# Recognizing a helix and strand on a DegV family protein

A surface that mixes hydrocarbon, charged groups and exposed backbone asks a binder to cover its nonpolar parts without stranding polar atoms away from water. Here a nanobody meets such a site on a DegV family protein from a Clostridiaceae bacterium. All structures and effects on binding are computed, and none has been tested by experiment.

Target sequence: MTRGTMDVIRKLSDKMPDNTKEAVINYIENTDTAIGVYNALKTKAPYLPIKLRKSGPVLAIHVGLGFVSVSYITE

Starting nanobody: EVQLQASGGGLVQAGGSLRLSCAASRSLASMIELGWYRQAPGKQRELVASISDNGITNYPDSVKGRFAISRDNAENTVYLQMNSLKPEDTAVYYCNTLSSSGREFWGQGTQVTVSS

Folding the sequences together gives this model.
Amino acid sequence: MTRGTMDVIRKLSDKMPDNTKEAVINYIENTDTAIGVYNALKTKAPYLPIKLRKSGPVLAIHVGLGFVSVSYITE
Amino acid sequence: EVQLQASGGGLVQAGGSLRLSCAASRSLASMIELGWYRQAPGKQRELVASISDNGITNYPDSVKGRFAISRDNAENTVYLQMNSLKPEDTAVYYCNTLSSSGREFWGQGTQVTVSS
């Protein structure tokens, strides 16, 4: 895993709000980074429900195949 | 839907070993990540081992070198080999999986008690 990939994983997992109830990891083709974020979140918050969501090709046109993001649900 | 059944817990003396099993109701080939967690009374649940579908494992420092996760696809079972057990390892142990659908599933816990 590259240094840049590890930095992305850290930045995405460090953004977690204190009152987070669920997380959704969004990705297109970059499964390795998505799993890395999953593992980082489970280490930090083992009880946190996490879902991975693969997005379709329309989004890939706008953000690129390497795209990964996390939606934190606080309610 | 994935059902997980954890077993193999029990009472063991410090320094002893146990092997936990987690049987899955679906093929392990459909699982992206498999994990073992534990929760001691009054403490937060913590990850103790994980294994991805490509075989990469992760362990926290507190169990590294003593615990080993493995998977047996033919038996649809995930194992946690626990060696050199300490009283601090006393907890309820849970298995979970992240399936290929992107959804998590959890098993019920199995109690491990390590006496001094």
């Amino acid at each position: 895993m590259t240094r840049g990939t590890m930095d992305v994983i850290r930045k995405l997992s460090d953004k977690m709000p204190d009152n987070t109830k669920e997380a959704v990891i969004n990705y297109i083709e970059n499964t390795d980074t998505a799993i890395g974020v999953y593992n980082a979140l489970k280490t930090k918050a083992p009880y946190l429900p996490i879902k991975l969501r693969k997005s379709g090709p329309v989004l890939a046109i706008h953000v690129g195949l390497g795209f990964v993001s996390v939606s934190y649900i606080t309610e | 839907e994935v059902q997980l059944q954890a077993s193999g817990g029990g009472l063991v003396q410090a320094g002893g070993s146990l092997r936990l099993s987690c049987a899955a109701s679906r093929s392990l080939a459909s699982m992206i990540e498999l994990g073992w967690y534990r929760q001691a009374p009054g403490k937060q649940r913590e990850l103790v081992a994980s294994i991805s579908d490509n075989g990469i494992t992760n362990y926290p420092d507190s169990v590294k070198g003593r615990f080993a996760i493995s998977r047996d696809n033919a038996e649809n079972t995930v194992y946690l080999q626990m060696n050199s057990l300490k009283p601090e390892d006393t907890a309820v142990y849970y298995c979970n999986t992240l399936s290929s659908s992107g959804r998590e599933f959890w098993g019920q816990g199995t109690q491990v008690t390590v006496s001094s």

Numbering runs sequentially along each chain, without an antibody scheme. Initially, the binder's CDR1 loop meets the target helix at Ile35, Tyr38 and Asn39, while CDR3 reaches from that helix to the strand bearing Ile50 and Leu52. The framework covers target Lys42, Pro46 and Tyr47.

## CDR3 between helix and strand

The first mutant is N96Q+E104F. Binder Asn96 grazes target Tyr38 and Lys42, while binder Glu104 forms a salt bridge with Lys42 and hydrogen bonds with Tyr38 and the Ile50 backbone. The mutant scores far below the starting design and has no reliable pose. Phenylalanine cannot make those polar bonds, a likely cause, although the two changes are not separated.

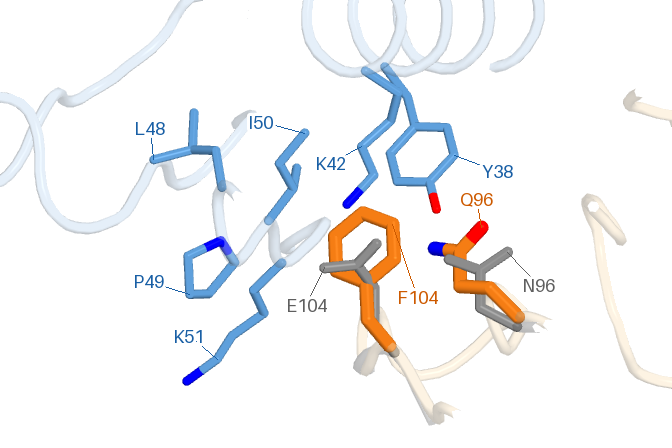
N96Q+E104F on the earlier pose near target Tyr38, Lys42 and Ile50, with old side chains gray, new ones orange and target residues blue. Each close-up shows one of several predicted models, with close polar atoms joined by dashes; the text counts only contacts that most of the models share.

In L98F+G102L, the original leucine rests against target Tyr38 and Leu52, and the glycine shares a backbone hydrogen bond with Leu52. Computed binding goes down sharply, leaving the placement uncertain. Either larger side chain could crowd the strand.

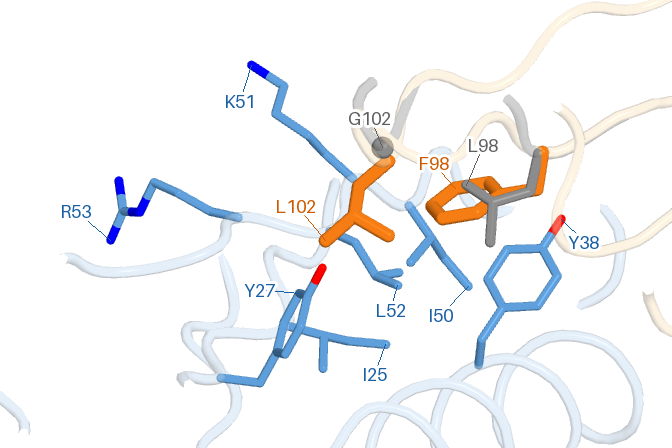
L98F+G102L on the earlier pose, near target Tyr38 and Leu52.

L98I changes only the leucine touching target Tyr38 and Leu52. It comes out ahead in the prediction and becomes the running best. Isoleucine keeps both contacts, and its earlier branching may adjust how the binder sits. Binder Tyr37 gains a hydrogen bond to target Asn39, while binder Glu33 leaves Tyr38 and Asn39 for target Ile35.

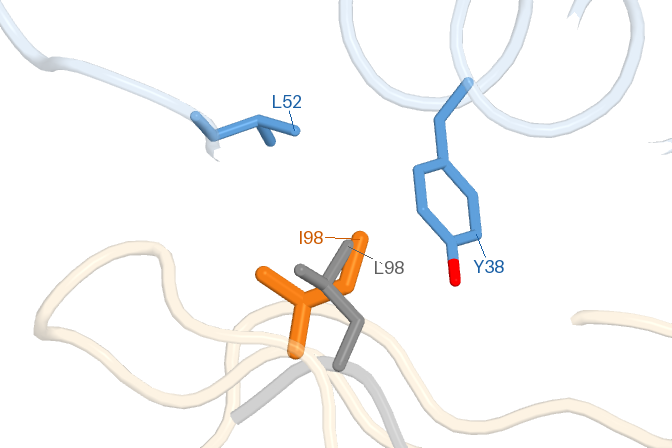
L98I beside target Tyr38 and Leu52.

## CDR1 and CDR2 along the helix

E33D shortens the binder glutamate that now leans on target Ile35. The mutant is expected to be a much weaker binder, and no convincing pose emerges. Aspartate may hold its charge where neither water nor a partner can satisfy it.

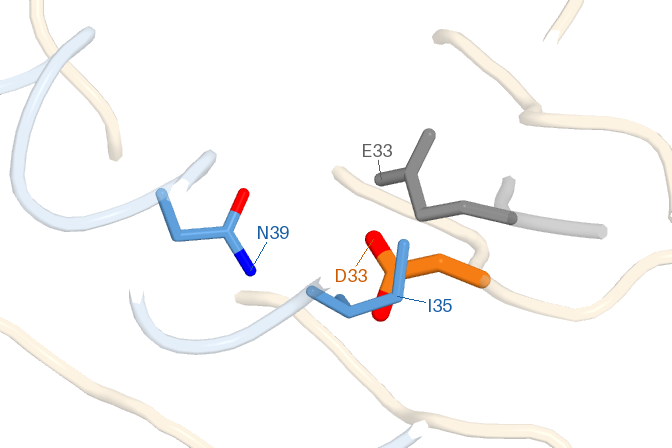
E33D beside target Ile35 and Asn39.

I32L+N54T alters two marginal contacts: binder Ile32 brushes target Tyr27, Ile35 and Leu52, and binder Asn54 just reaches target Asp32. The pair scores above the running best, and both changes are kept. Leu32 remains marginal, but Thr54 hydrogen-bonds to target Asp32. That bond may outweigh the approach of binder Asp53 to the same carboxylate and the loss of binder Tyr37's hydrogen bond, though neither change is tested alone.

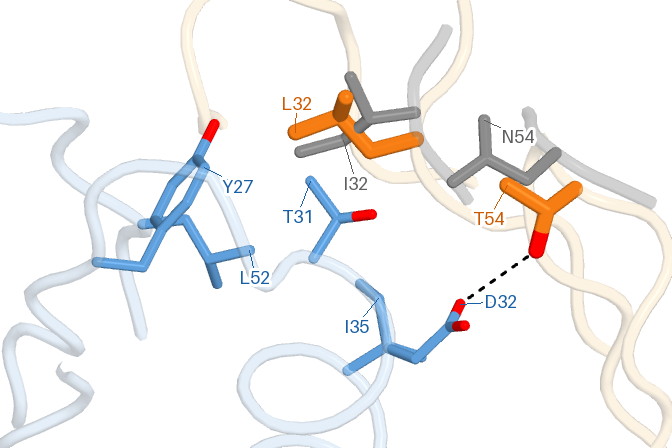
I32L+N54T with target Tyr27, Asp32, Ile35 and Leu52.

## The strand edge and target Tyr38

G102T adds a side chain where the binder pairs with the backbone of target Leu52. The mutant falls far behind in the prediction and lacks a dependable pose. This pairing may need the small size or unusual backbone angles of glycine.

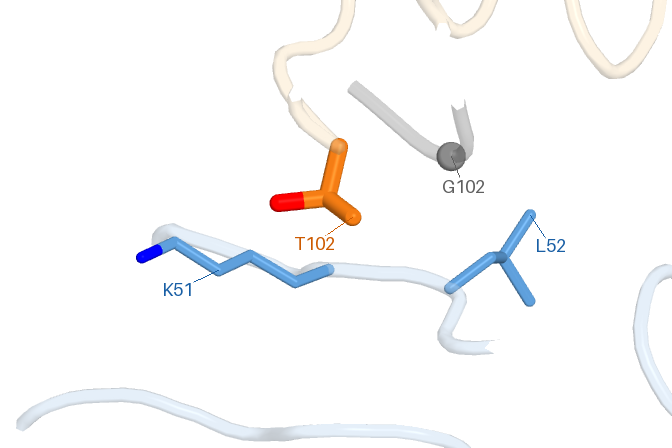
G102T beside target Lys51 and Leu52.

N96S replaces a binder asparagine that, in the running best, hydrogen-bonds to target Tyr38. Computed binding drops steeply, with no well-defined complex. Serine can also form hydrogen bonds, but is probably too short to make this one.

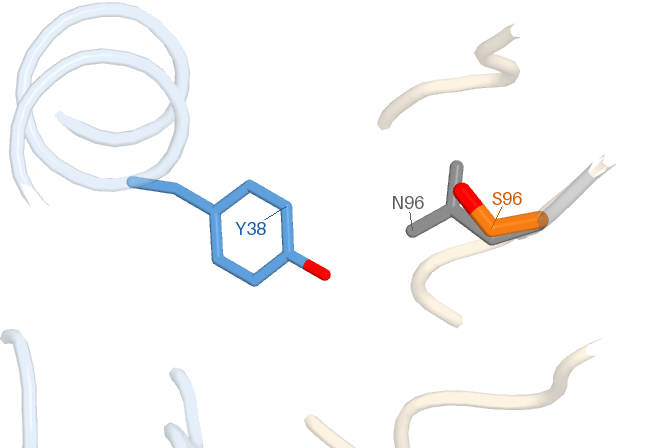
N96S on the earlier pose, beside target Tyr38.

G102D returns to the glycine paired with target Leu52. It scores far below the running best and cannot be placed reliably. Since threonine and aspartate both fare badly, the difficulty is plausibly having a side chain here at all.

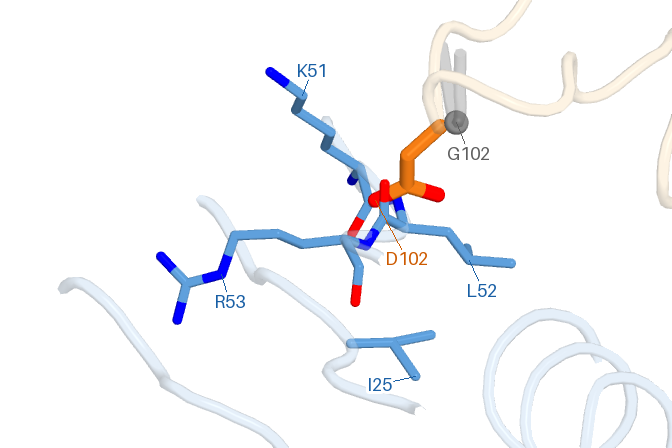
G102D on the earlier pose, near target Lys51, Leu52 and Arg53.

## The rim around target Asp32 and Ile35

S52D changes a binder serine in light contact with target Asp32. The prediction puts it far behind, without a trustworthy pose. Repulsion is a likely reason, as binder Asp53 already lies near that target carboxylate.

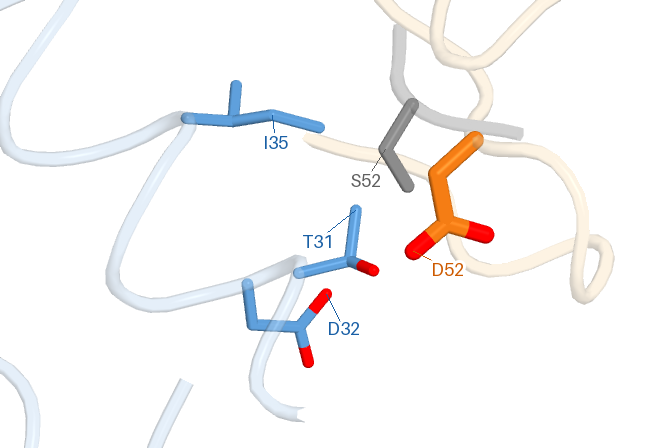
S52D with target Thr31, Asp32 and Ile35.

L32S+N58S replaces binder Leu32, which skims target Tyr27, Ile35 and Leu52, and binder Asn58, which skims target Asn39. Much weaker binding is expected, and the arrangement becomes uncertain. Such faint contacts do not readily explain the result; either residue might support the shape of its loop.

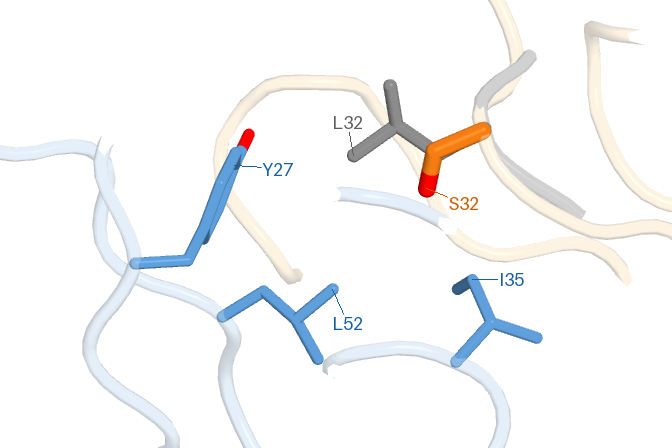
L32S on the earlier pose, near target Tyr27, Ile35 and Leu52.

## The center around target Tyr38 and Asn39

E104D shortens the binder glutamate that links target Tyr38, Lys42 and the Ile50 backbone. Computed binding goes far down, and no pose is secure. The charge is unchanged, so reach appears to matter.

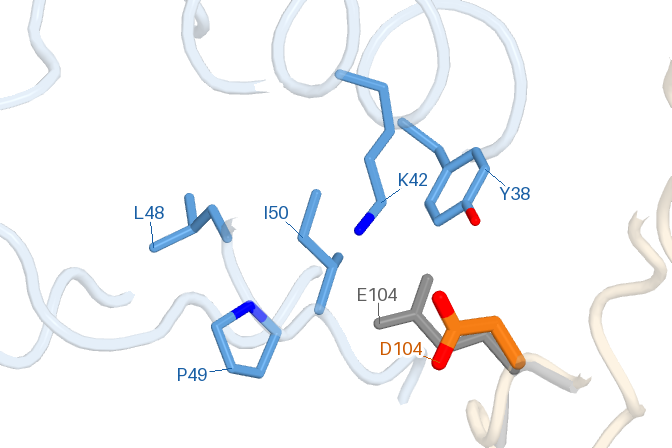
E104D on the earlier pose, near target Tyr38, Lys42 and Ile50.

I98Y puts an aromatic ring in place of the isoleucine lying against target Tyr38 and Leu52. The mutant scores far lower and finds no clear placement. The space probably suits a compact aliphatic group, consistent with the earlier double mutant containing Phe98.

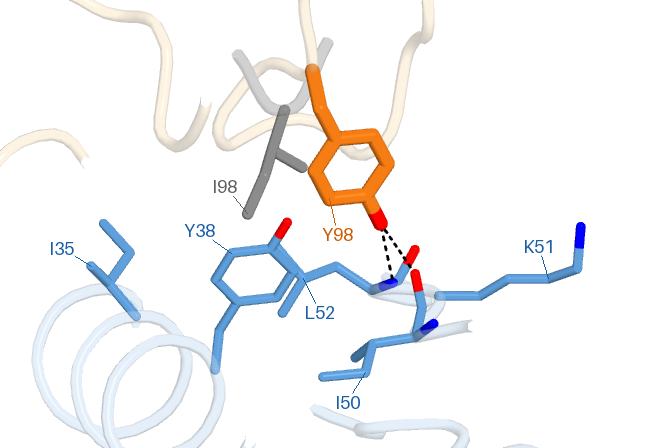
I98Y among target Ile35, Tyr38, Ile50 and Leu52.

S50M replaces the binder serine that hydrogen-bonds to target Asn39. It comes out far behind in the prediction, with the pose unresolved. Methionine removes the hydroxyl and adds bulk, and either could be responsible.

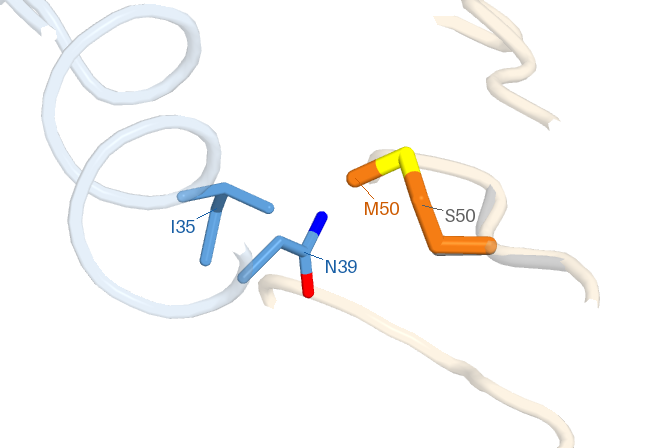
S50M on the earlier pose, near target Ile35 and Asn39.

E33N substitutes a neutral amide for the binder glutamate touching target Ile35. Computed binding goes up greatly, making this the running best. Asn33 retains that contact, adds target Tyr38 and hydrogen-bonds to target Asn39. Binder Leu32, Tyr37 and Ile56 also settle against target Ile35, Pro46 and Met1, respectively. Aspartate is nearly the same size, so the gain likely reflects the amide's neutrality and ability to donate a hydrogen bond.

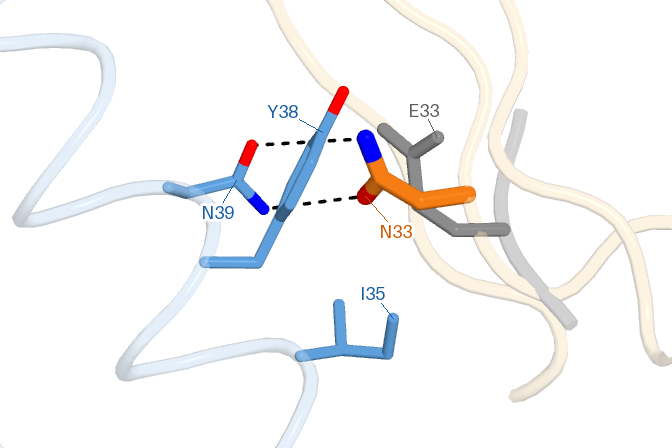
E33N with target Ile35, Tyr38 and Asn39.

N33T exchanges that asparagine, with its contacts to target Ile35, Tyr38 and Asn39, for another neutral polar residue. This mutant is expected to bind far more weakly. Threonine keeps only Ile35, and the packing just gained elsewhere disappears. Neutrality alone seems insufficient without the amide's reach and shape.

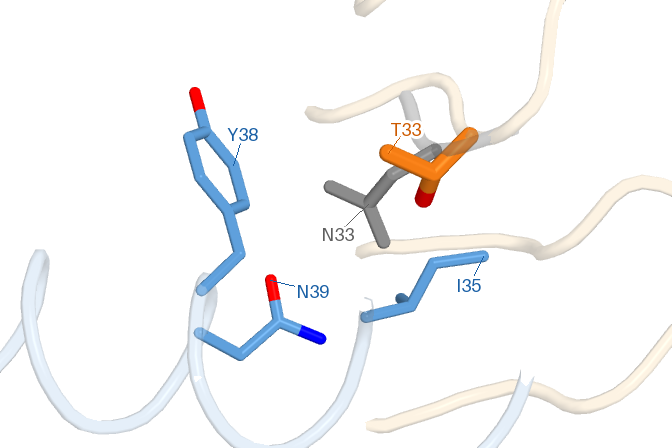
N33T with target Ile35, Tyr38 and Asn39.

## The charges at target Asp32 and Lys42

I56R changes the binder isoleucine resting on target Met1 and Asp32. It scores about level with the running best, which keeps Ile56. Arginine still touches Met1 and forms a salt bridge with Asp32, but the cost of shedding water and ordering a flexible side chain may cancel the attraction.

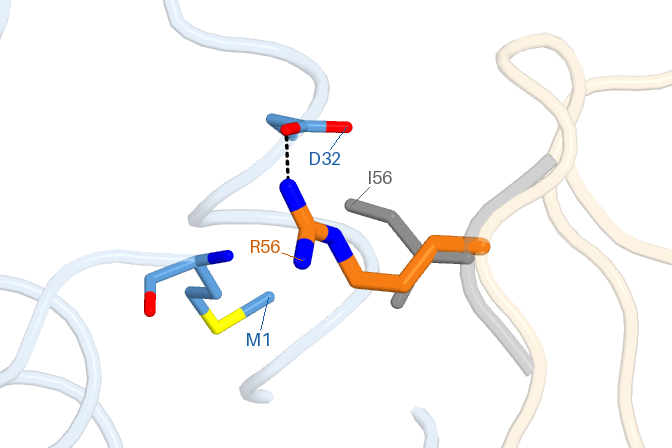
I56R beside target Met1 and Asp32.

E104D recurs, now alongside binder Asn33, with the glutamate again bonded to target Tyr38, Lys42 and the Ile50 backbone. The mutant comes out far behind in the prediction. Aspartate keeps its bonds to Tyr38 and Lys42 but loses Ile50, and binder Asn33 loses target Tyr38 and Asn39. Glutamate's extra methylene apparently lets one side chain engage helix and strand together.

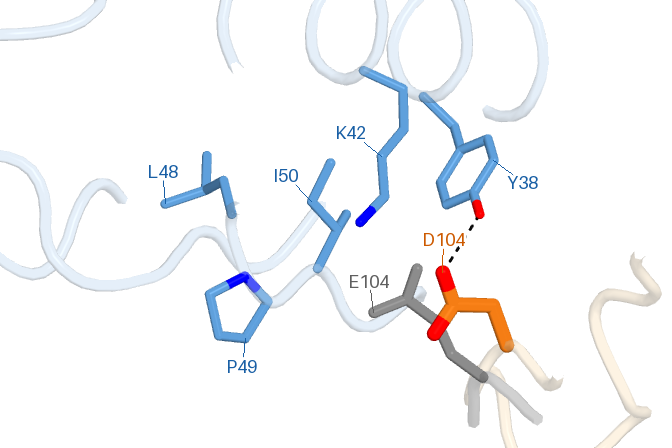
E104D with target Tyr38, Lys42 and Ile50.

## The interface as a whole

The best design carries I32L+E33N+N54T+L98I. It scores far above the start, and its interface is predicted with confidence.

Final nanobody: EVQLQASGGGLVQAGGSLRLSCAASRSLASMLNLGWYRQAPGKQRELVASISDTGITNYPDSVKGRFAISRDNAENTVYLQMNSLKPEDTAVYYCNTISSSGREFWGQGTQVTVSS

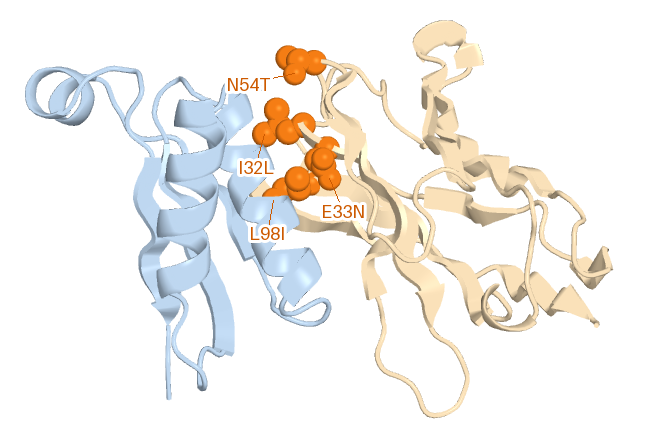
The final complex, with the target pale blue, the binder pale orange and side chains that differ from the start as orange spheres.

In CDR3, the predictions favor Glu104 spanning target Tyr38, Lys42 and Ile50, Asn96 bonding to Tyr38, compact Ile98 against Tyr38 and Leu52, and Gly102 at the strand edge. Along the helix, they favor a neutral amide at binder position 33 and a small hydroxyl at 50, both bonding to target Asn39. Binder Leu32 and Thr54 are favored as a pair, and position 56 accepts isoleucine or arginine. Framework Tyr37, Gln39 and Arg45 cover target Lys42, Pro46 and Tyr47, although no mutant tests them.

The predictions disfavor aspartate at binder positions 33 and 52, threonine at 33, bulky replacements at 50 and 98, shorter side chains at 96 and 104, and every replacement tried for Gly102.